Client: The target is an AMP-activated protein kinase glycogen-binding domain-containing protein from Sorangium: MKRIKLKLHSDEYHLSAVGFLFEAPAPAADPEGVKPFSIRNTVFPEFDLEPGNYVFRFRIRNGSGKFQLFAFDPKTNQSTRAEYDTASGADGLTFRFTVAP

The starting nanobody, numbered sequentially, is: QVQLVESGGGLVQAGGSLRLSCAASGSISSDDAMGWYRQAPGKQRELVAAIIDELFTYYADSVKGRFTISRDNAKNTVYLQMNSLKPGDTAVYYCNLMRQVGTRFYRYWGQGTQVTVSS

This is the structural model for those sequences.
């Protein structure tokens, strides 16, 4: 397992994202493979994740405009980053990242 | 500490409907994620449906179009409406709450309610 931090960054500090984190392709028998959670611009949730490919399927609950999502491994300082520019309440968004062995 | 109590399970014929309820002993917020898991005999527990903020939902492929999750934060309650039930839906259904506090996540589980679908 690796400890991964997820971060939302936006110049509009009121933004939040809500969604579900899961491994892709979804494991057929893993009851913990889908983790519901929310992210705020000021909070960095941490997860202990097995190596694999992950999807955060989310929407923006409030606010609009540009923001970034990061999946960050603090031991290696490696990160995956994605940029978004969306309307308020946008849904069906995804953020994909890989946890290396 | 949050306690979760499920109700609404029972015996139903295939094609029938049930509505499960899960009451939380403490306040729940729109940031709390709530969900339903199920476990059939000899199988691993699986996520059935989850909801955040009353609007953002997840459903397992096996229940999409048949089950609907909803929540009422004023009543500290989450619901699972189960329609078009099949014998394969027979399981103990567990309510789950996941709460984020800072960088930490806490999970709370109910004791479960039995759903039995007869052919």
């Amino acid at each position: 397992m690796k400890r991964i931090k997820l971060k939302l960054h936006s110049d509009e500090y009121h933004l939040s994202a809500v969604g579900f984190l899961f491994e892709a392709p979804a494991p057929a028998a893993d009851p913990e493979g889908v983790k519901p959670f929310s992210i705020r611009n000021t909070v960095f949730p941490e997860f202990d994740l097995e190596p694999g490919n992950y999807v955060f399927r989310f929407r923006i609950r409030n606010g609009s405009g540009k923001f970034q999502l990061f999946a960050f491994d603090p031991k290696t300082n490696q990160s995956t980053r994605a940029e978004y520019d969306t309307a308020s309440g946008a849904d069906g968004l995804t953020f994909r990242f890989t946890v290396a062995p | 500490q949050v306690q979760l109590v499920e109700s609404g399970g029972g015996l139903v014929q295939a094609g029938g409907s049930l509505r499960l309820s899960c009451a939380a002993s403490g306040s729940i917020s729109s940031d709390d994620a709530m969900g339903w898991y199920r476990q059939a005999p000899g199988k691993q527990r699986e996520l059935v449906a989850a909801i955040i903020d009353e609007l953002f939902t997840y459903y397992a492929d096996s229940v999409k179009g048949r089950f609907t999750i909803s929540r009422d934060n004023a009543k500290n309650t989450v619901y699972l409406q189960m329609n078009s039930l099949k014998p394969g839906d027979t399981a103990v259904y567990y309510c789950n709450l996941m709460r984020q506090v800072g960088t930490r996540f806490y999970r709370y589980w109910g004791q479960g309610t039995q759903v039995t679908v007869s052919s």

Consultant: Every structure and effect here comes from computational prediction, with nothing measured in a lab.

Client: What does L55A do in the binder's CDR2?

Consultant: It is expected to enhance affinity. Leu55 only grazes target Arg59, and alanine makes no lasting contact. The leucine seems dispensable, though the contacts don't explain the gain. L55A becomes the running best.

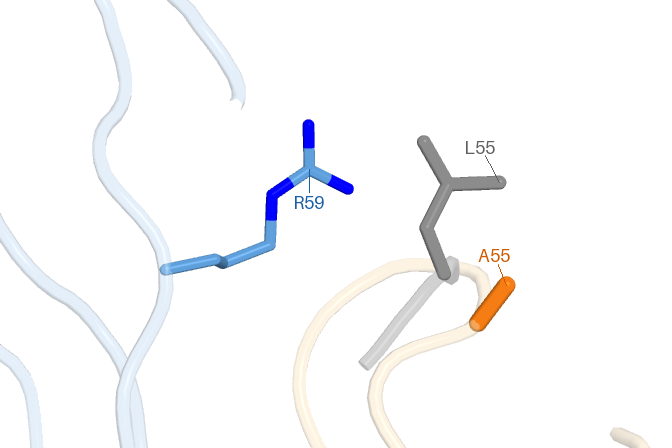
L55A near target Arg59, with the old side chain gray, the new one orange and target residues blue. Here and below, any dashes link polar atoms that lie close in one sampled model; the text follows the consensus of the predictions, so the two can differ.

Client: And I52T, in the same loop?

Consultant: That is expected to reduce affinity sharply. Ile52 rests against target Val18, Phe20 and Phe37, whereas the mutant has no reliable predicted placement. Threonine is smaller and brings a hydroxyl, probably a poor match for this hydrophobic patch.

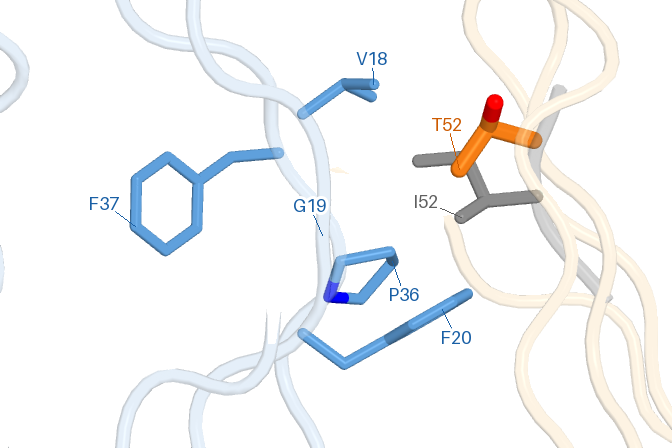
I52T with target Val18, Gly19, Phe20, Pro36 and Phe37.

Client: What about A50K+I52L, both in CDR2?

Consultant: Expect a large reduction in affinity. Binder Ala50 and Ile52 both lie against target Phe20, and the mutant's binding mode is uncertain. Lysine may crowd that ring with a long, charged chain, or leucine's branching may fit badly; the pair can't separate these.

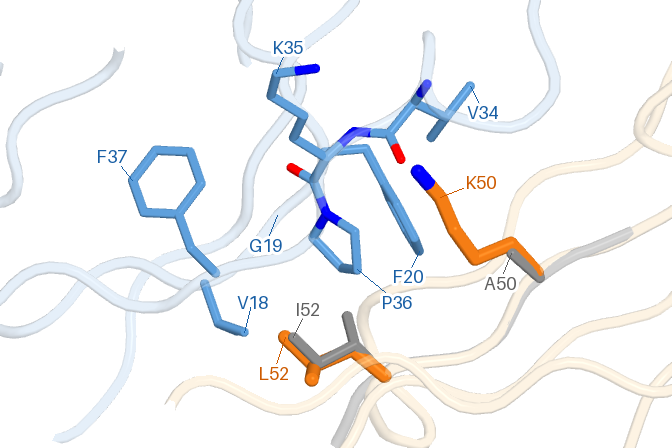
A50K+I52L laid onto the earlier pose, near target Val18, Phe20 and Phe37.

Client: How does F56Q in CDR2 fare?

Consultant: It is expected to reduce affinity. Phe56 covers target Val18 to Phe20 and Arg57 to Arg59. With glutamine, the complex can't be modelled confidently, perhaps because a flexible amide can't replace a broad, flat ring.

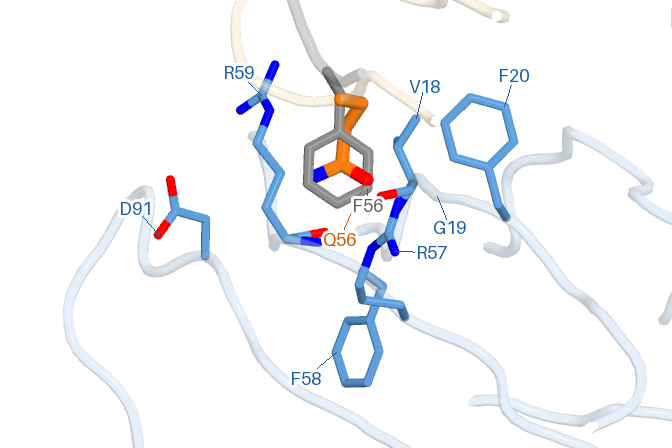
F56Q with target Val18 to Phe20 and Arg57 to Arg59.

Client: And F56Y+R107H, spanning CDR2 and CDR3?

Consultant: Together they are expected to reduce affinity. Tyr56 keeps much of the ring's packing and hydrogen-bonds to target Arg57's backbone, but loses Val18, and binder Thr57's backbone bond to Arg57 disappears. His107 touches target Glu32, as arginine does, and adds a bond to target Pro31's backbone. The new bonds may not repay the losses, but neither mutation can be blamed alone.

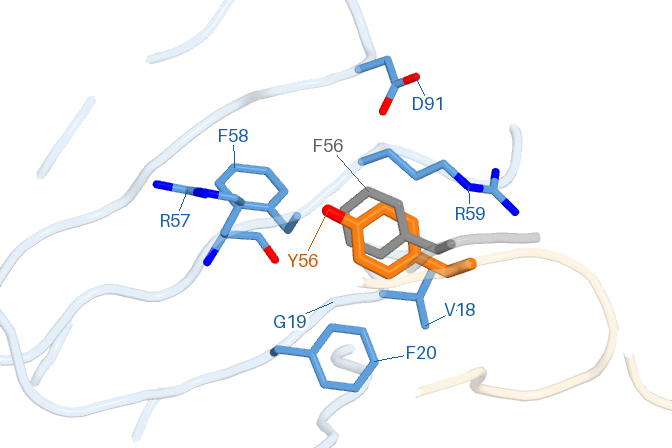
F56Y with target Val18, Phe20, Arg57 and Arg59.

Client: What happens with F56R?

Consultant: Here affinity is expected to be greatly reduced, and no dependable pose emerges. The mutation removes the ring and puts positive charge near target Arg57 and Arg59, so repulsion could compound the lost packing.

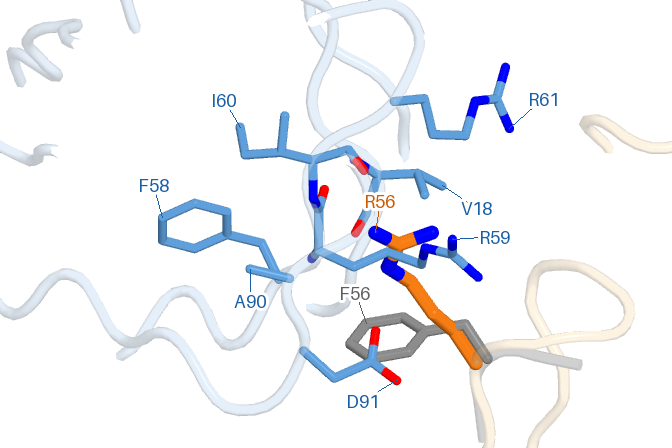
F56R laid onto the earlier pose, near target Val18, Arg59 and Arg61.

Client: How about I52P+R107S?

Consultant: This mutant is expected to reduce affinity severely, with its position on the target unresolved. It replaces the side chains touching the target's hydrophobic patch and Glu32. Proline could also distort CDR2, though the two effects are entangled.

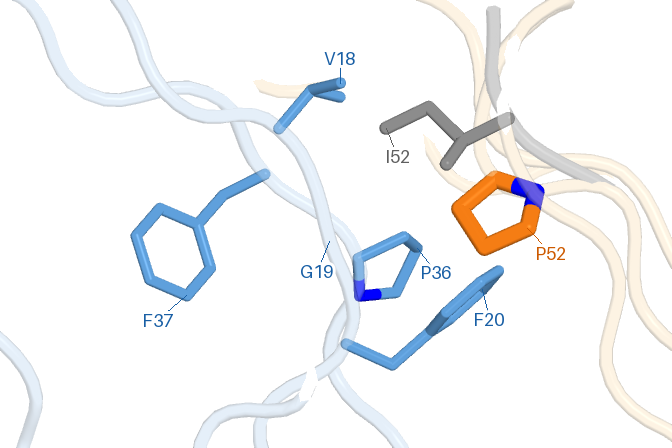
I52P laid onto the earlier pose, near target Val18, Phe20 and Phe37.

Client: What does D53N do in CDR2?

Consultant: It is expected to reduce affinity. Asp53 forms a salt bridge with target Arg61, while asparagine holds no stable contact. Their shapes are so similar that the negative charge is probably what matters.

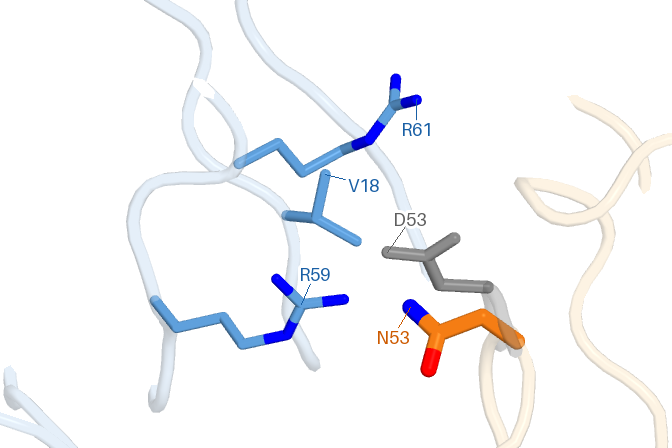
D53N with target Val18, Arg59 and Arg61.

Client: And I51F+D53M, also in CDR2?

Consultant: A steep reduction in affinity is expected, and the prediction settles on no clear arrangement. Methionine can't form the salt bridge to target Arg61. Ile51 only brushes target Phe20, but a bulkier ring might disturb the loop, so both mutations could contribute.

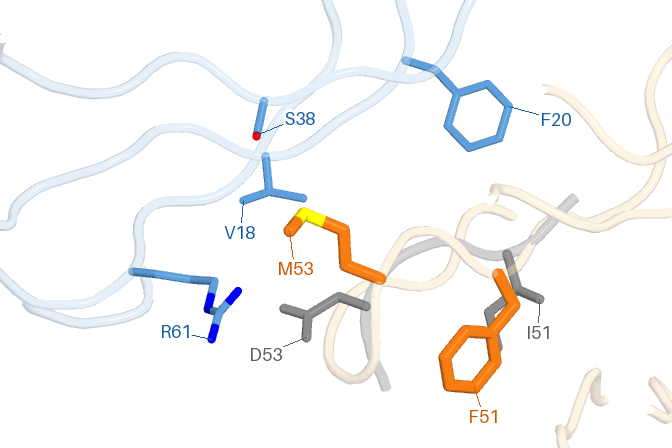
I51F+D53M with target Val18, Phe20, Ser38 and Arg61.

Client: What about I52G?

Consultant: It is expected to reduce affinity drastically, leaving no trustworthy pose. Glycine removes the side chain that meets target Val18, Phe20 and Phe37. As with threonine, the likely lesson is that this spot needs nonpolar bulk.

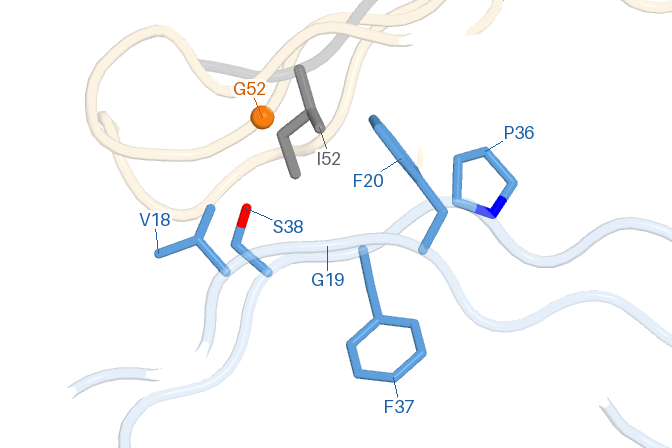
I52G with target Val18, Phe20, Pro36 and Phe37.

Client: How does A33P in CDR1 compare?

Consultant: Affinity is expected to be reduced. Both side chains touch target Pro36, but binder Asp53 loses its packing against target Arg61, and binder Phe56 leaves target Val18. The rigid proline may nudge CDR2 out of place.

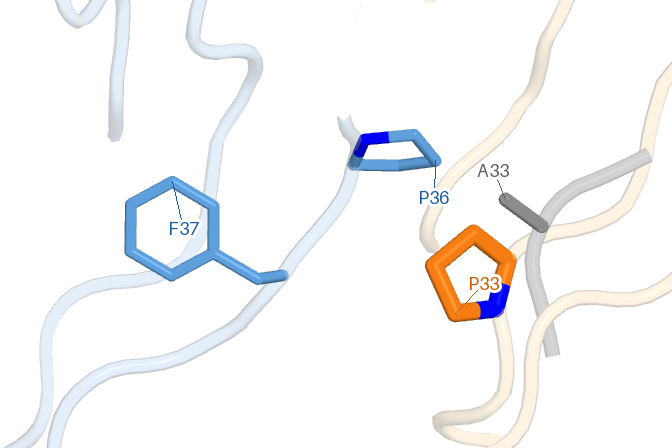
A33P with target Pro36 and Phe37.

Client: And I51K+R107N?

Consultant: The pair is expected to reduce affinity substantially, and its placement is unclear. Ile51 contributes little directly at target Phe20, so a charge there might instead unsettle the binder's fold. Replacing Arg107 beside target Glu32 could matter too.

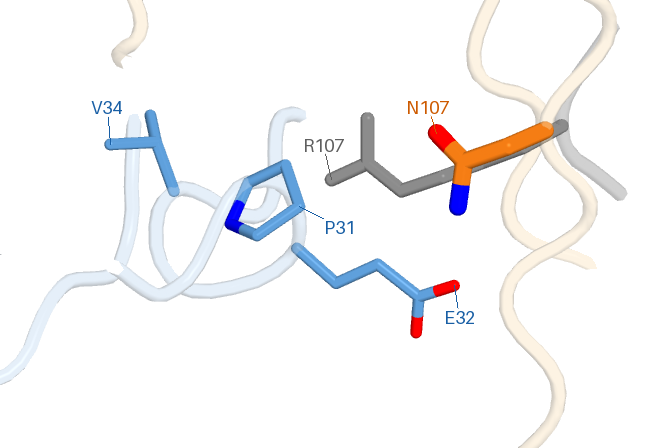
R107N laid onto the earlier pose, near target Pro31, Glu32 and Val34.

Client: What does T57Y do in CDR2?

Consultant: It is expected to reduce affinity. The backbone hydrogen bond to target Arg57 survives, but the ring gains no contact, and binder Asp53 stops packing against target Arg61. The loop may shift, though the cause is unclear.

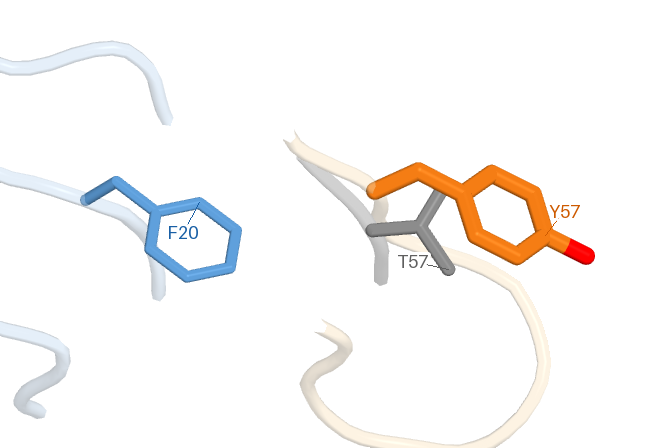
T57Y near target Phe20.

Client: What about M98V+F105W in CDR3?

Consultant: Together they are expected to enhance affinity. Phe105 touches target Phe37 and Phe47; tryptophan gives up Phe37, keeps Phe47, reaches Leu21, Lys35, Pro36 and Leu49, and hydrogen-bonds to Pro36's backbone. Val98 keeps methionine's contact with target Pro36 but releases Lys35. The binder also shifts, its framework Leu47 moving from target Val34 to Pro27. The shorter valine may make room for the larger ring, but neither mutation is tested alone. Both join L55A in the running best.

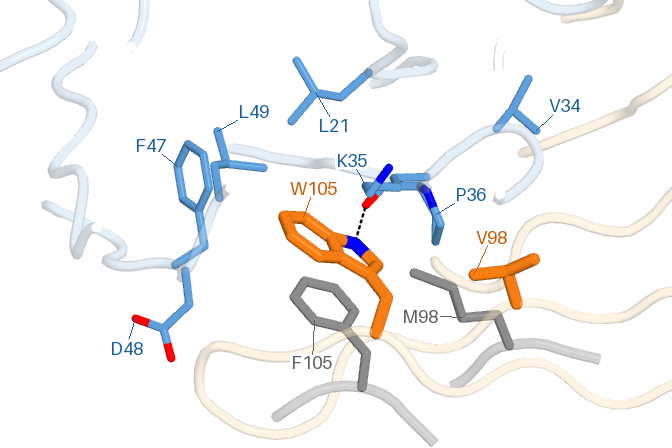
M98V+F105W with target Leu21, Lys35, Pro36, Phe47 and Leu49.

Client: And D32S in CDR1?

Consultant: That is expected to reduce affinity. Either side chain only skims target Pro36, yet binder Ile52 loses target Gly19 and binder Asp53 loses target Val18. Asp32 may support the loops indirectly.

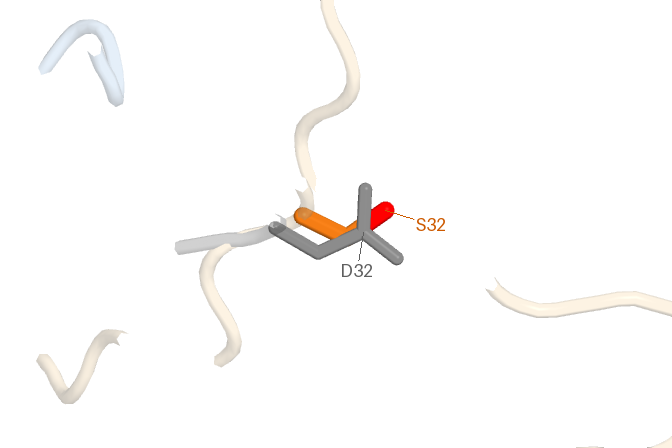
D32S, with no target residue close enough to draw.

Client: How does T103K in CDR3 fare?

Consultant: It is expected to reduce affinity heavily. Thr103 nestles against target Arg3, Glu46 and Phe47, and hydrogen-bonds to Asp48, including backbone to backbone. Lysine keeps only Glu46, forming a salt bridge, and the binder moves. That bridge and new polar contacts elsewhere apparently can't replace threonine's close fit.

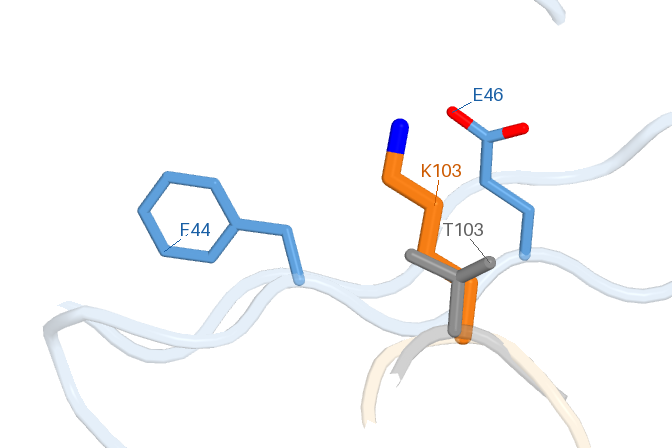
T103K near target Phe44 and Glu46, with the old binder laid onto the new pose.

Client: What about Q100S in that loop?

Consultant: Expect it to enhance affinity. Gln100 has only glancing contact with target Pro36, Glu46 and Phe47, and serine drops Glu46. Elsewhere, binder Asp53 gains a salt bridge with target Arg59, while binder Arg104 loses packing against target Asp48. A smaller side chain may let the interface settle better. Q100S enters the running best.

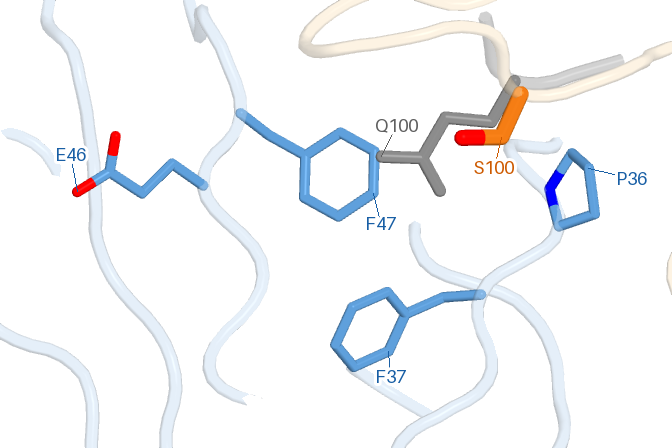
Q100S with target Pro36, Phe37, Glu46 and Phe47.

Client: And S30K in CDR1?

Consultant: It is expected to leave affinity about the same. Ser30 hardly meets target Arg61. Lysine gains a backbone hydrogen bond to it but brings like charges close, and these may cancel. The running best is unchanged.

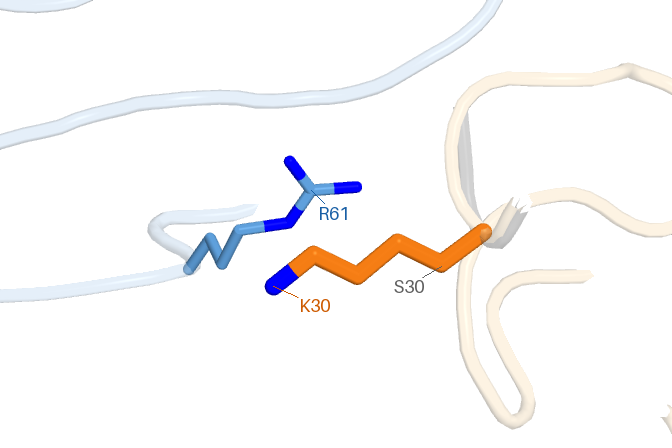
S30K with target Arg61.

Client: Which design comes out best overall?

Consultant: L55A+M98V+Q100S+F105W, which has a confidently modelled interface and is expected to enhance affinity greatly over the start: QVQLVESGGGLVQAGGSLRLSCAASGSISSDDAMGWYRQAPGKQRELVAAIIDEAFTYYADSVKGRFTISRDNAKNTVYLQMNSLKPGDTAVYYCNLVRSVGTRWYRYWGQGTQVTVSS

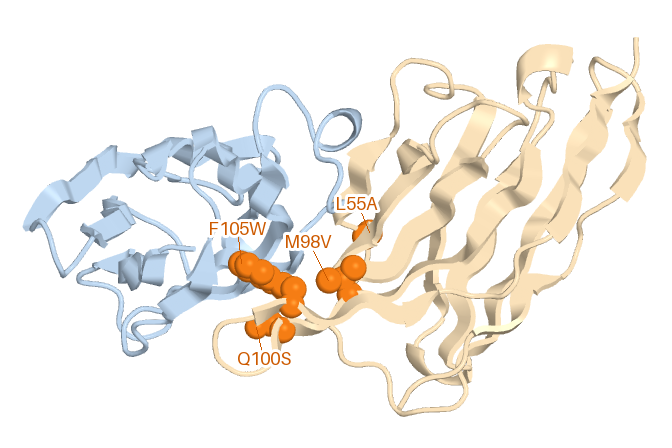
The final complex, with the target pale blue, the binder pale orange and changed side chains as orange spheres.

Client: So what does this target want from a binder?

Consultant: The predictions favor hydrophobic packing flanked by well-placed polar contacts. In the binder's CDR2, that means isoleucine at 52 against target Val18, Phe20 and Pro36, and phenylalanine at 56 over target Phe20 and Arg57 to Arg59. Binder position 53 should be acidic to pair with target Arg59 and Arg61, the latter also met by binder Asp31.

In CDR3, they favor tryptophan at 105 together with valine at 98, around target Pro36, and a compact threonine at 103 bonded to target Asp48. Small side chains suit binder positions 55 and 100, where the originals scarcely touch the target.

They argue against shrinking Ile52, putting polar or positive side chains at 56, neutralizing Asp53, or introducing lysine at 103, proline at 33, serine at 32 or tyrosine at 57. Changes at binder positions 50, 51 and 107 appear only in unfavorable pairs, so their individual effects remain uncertain.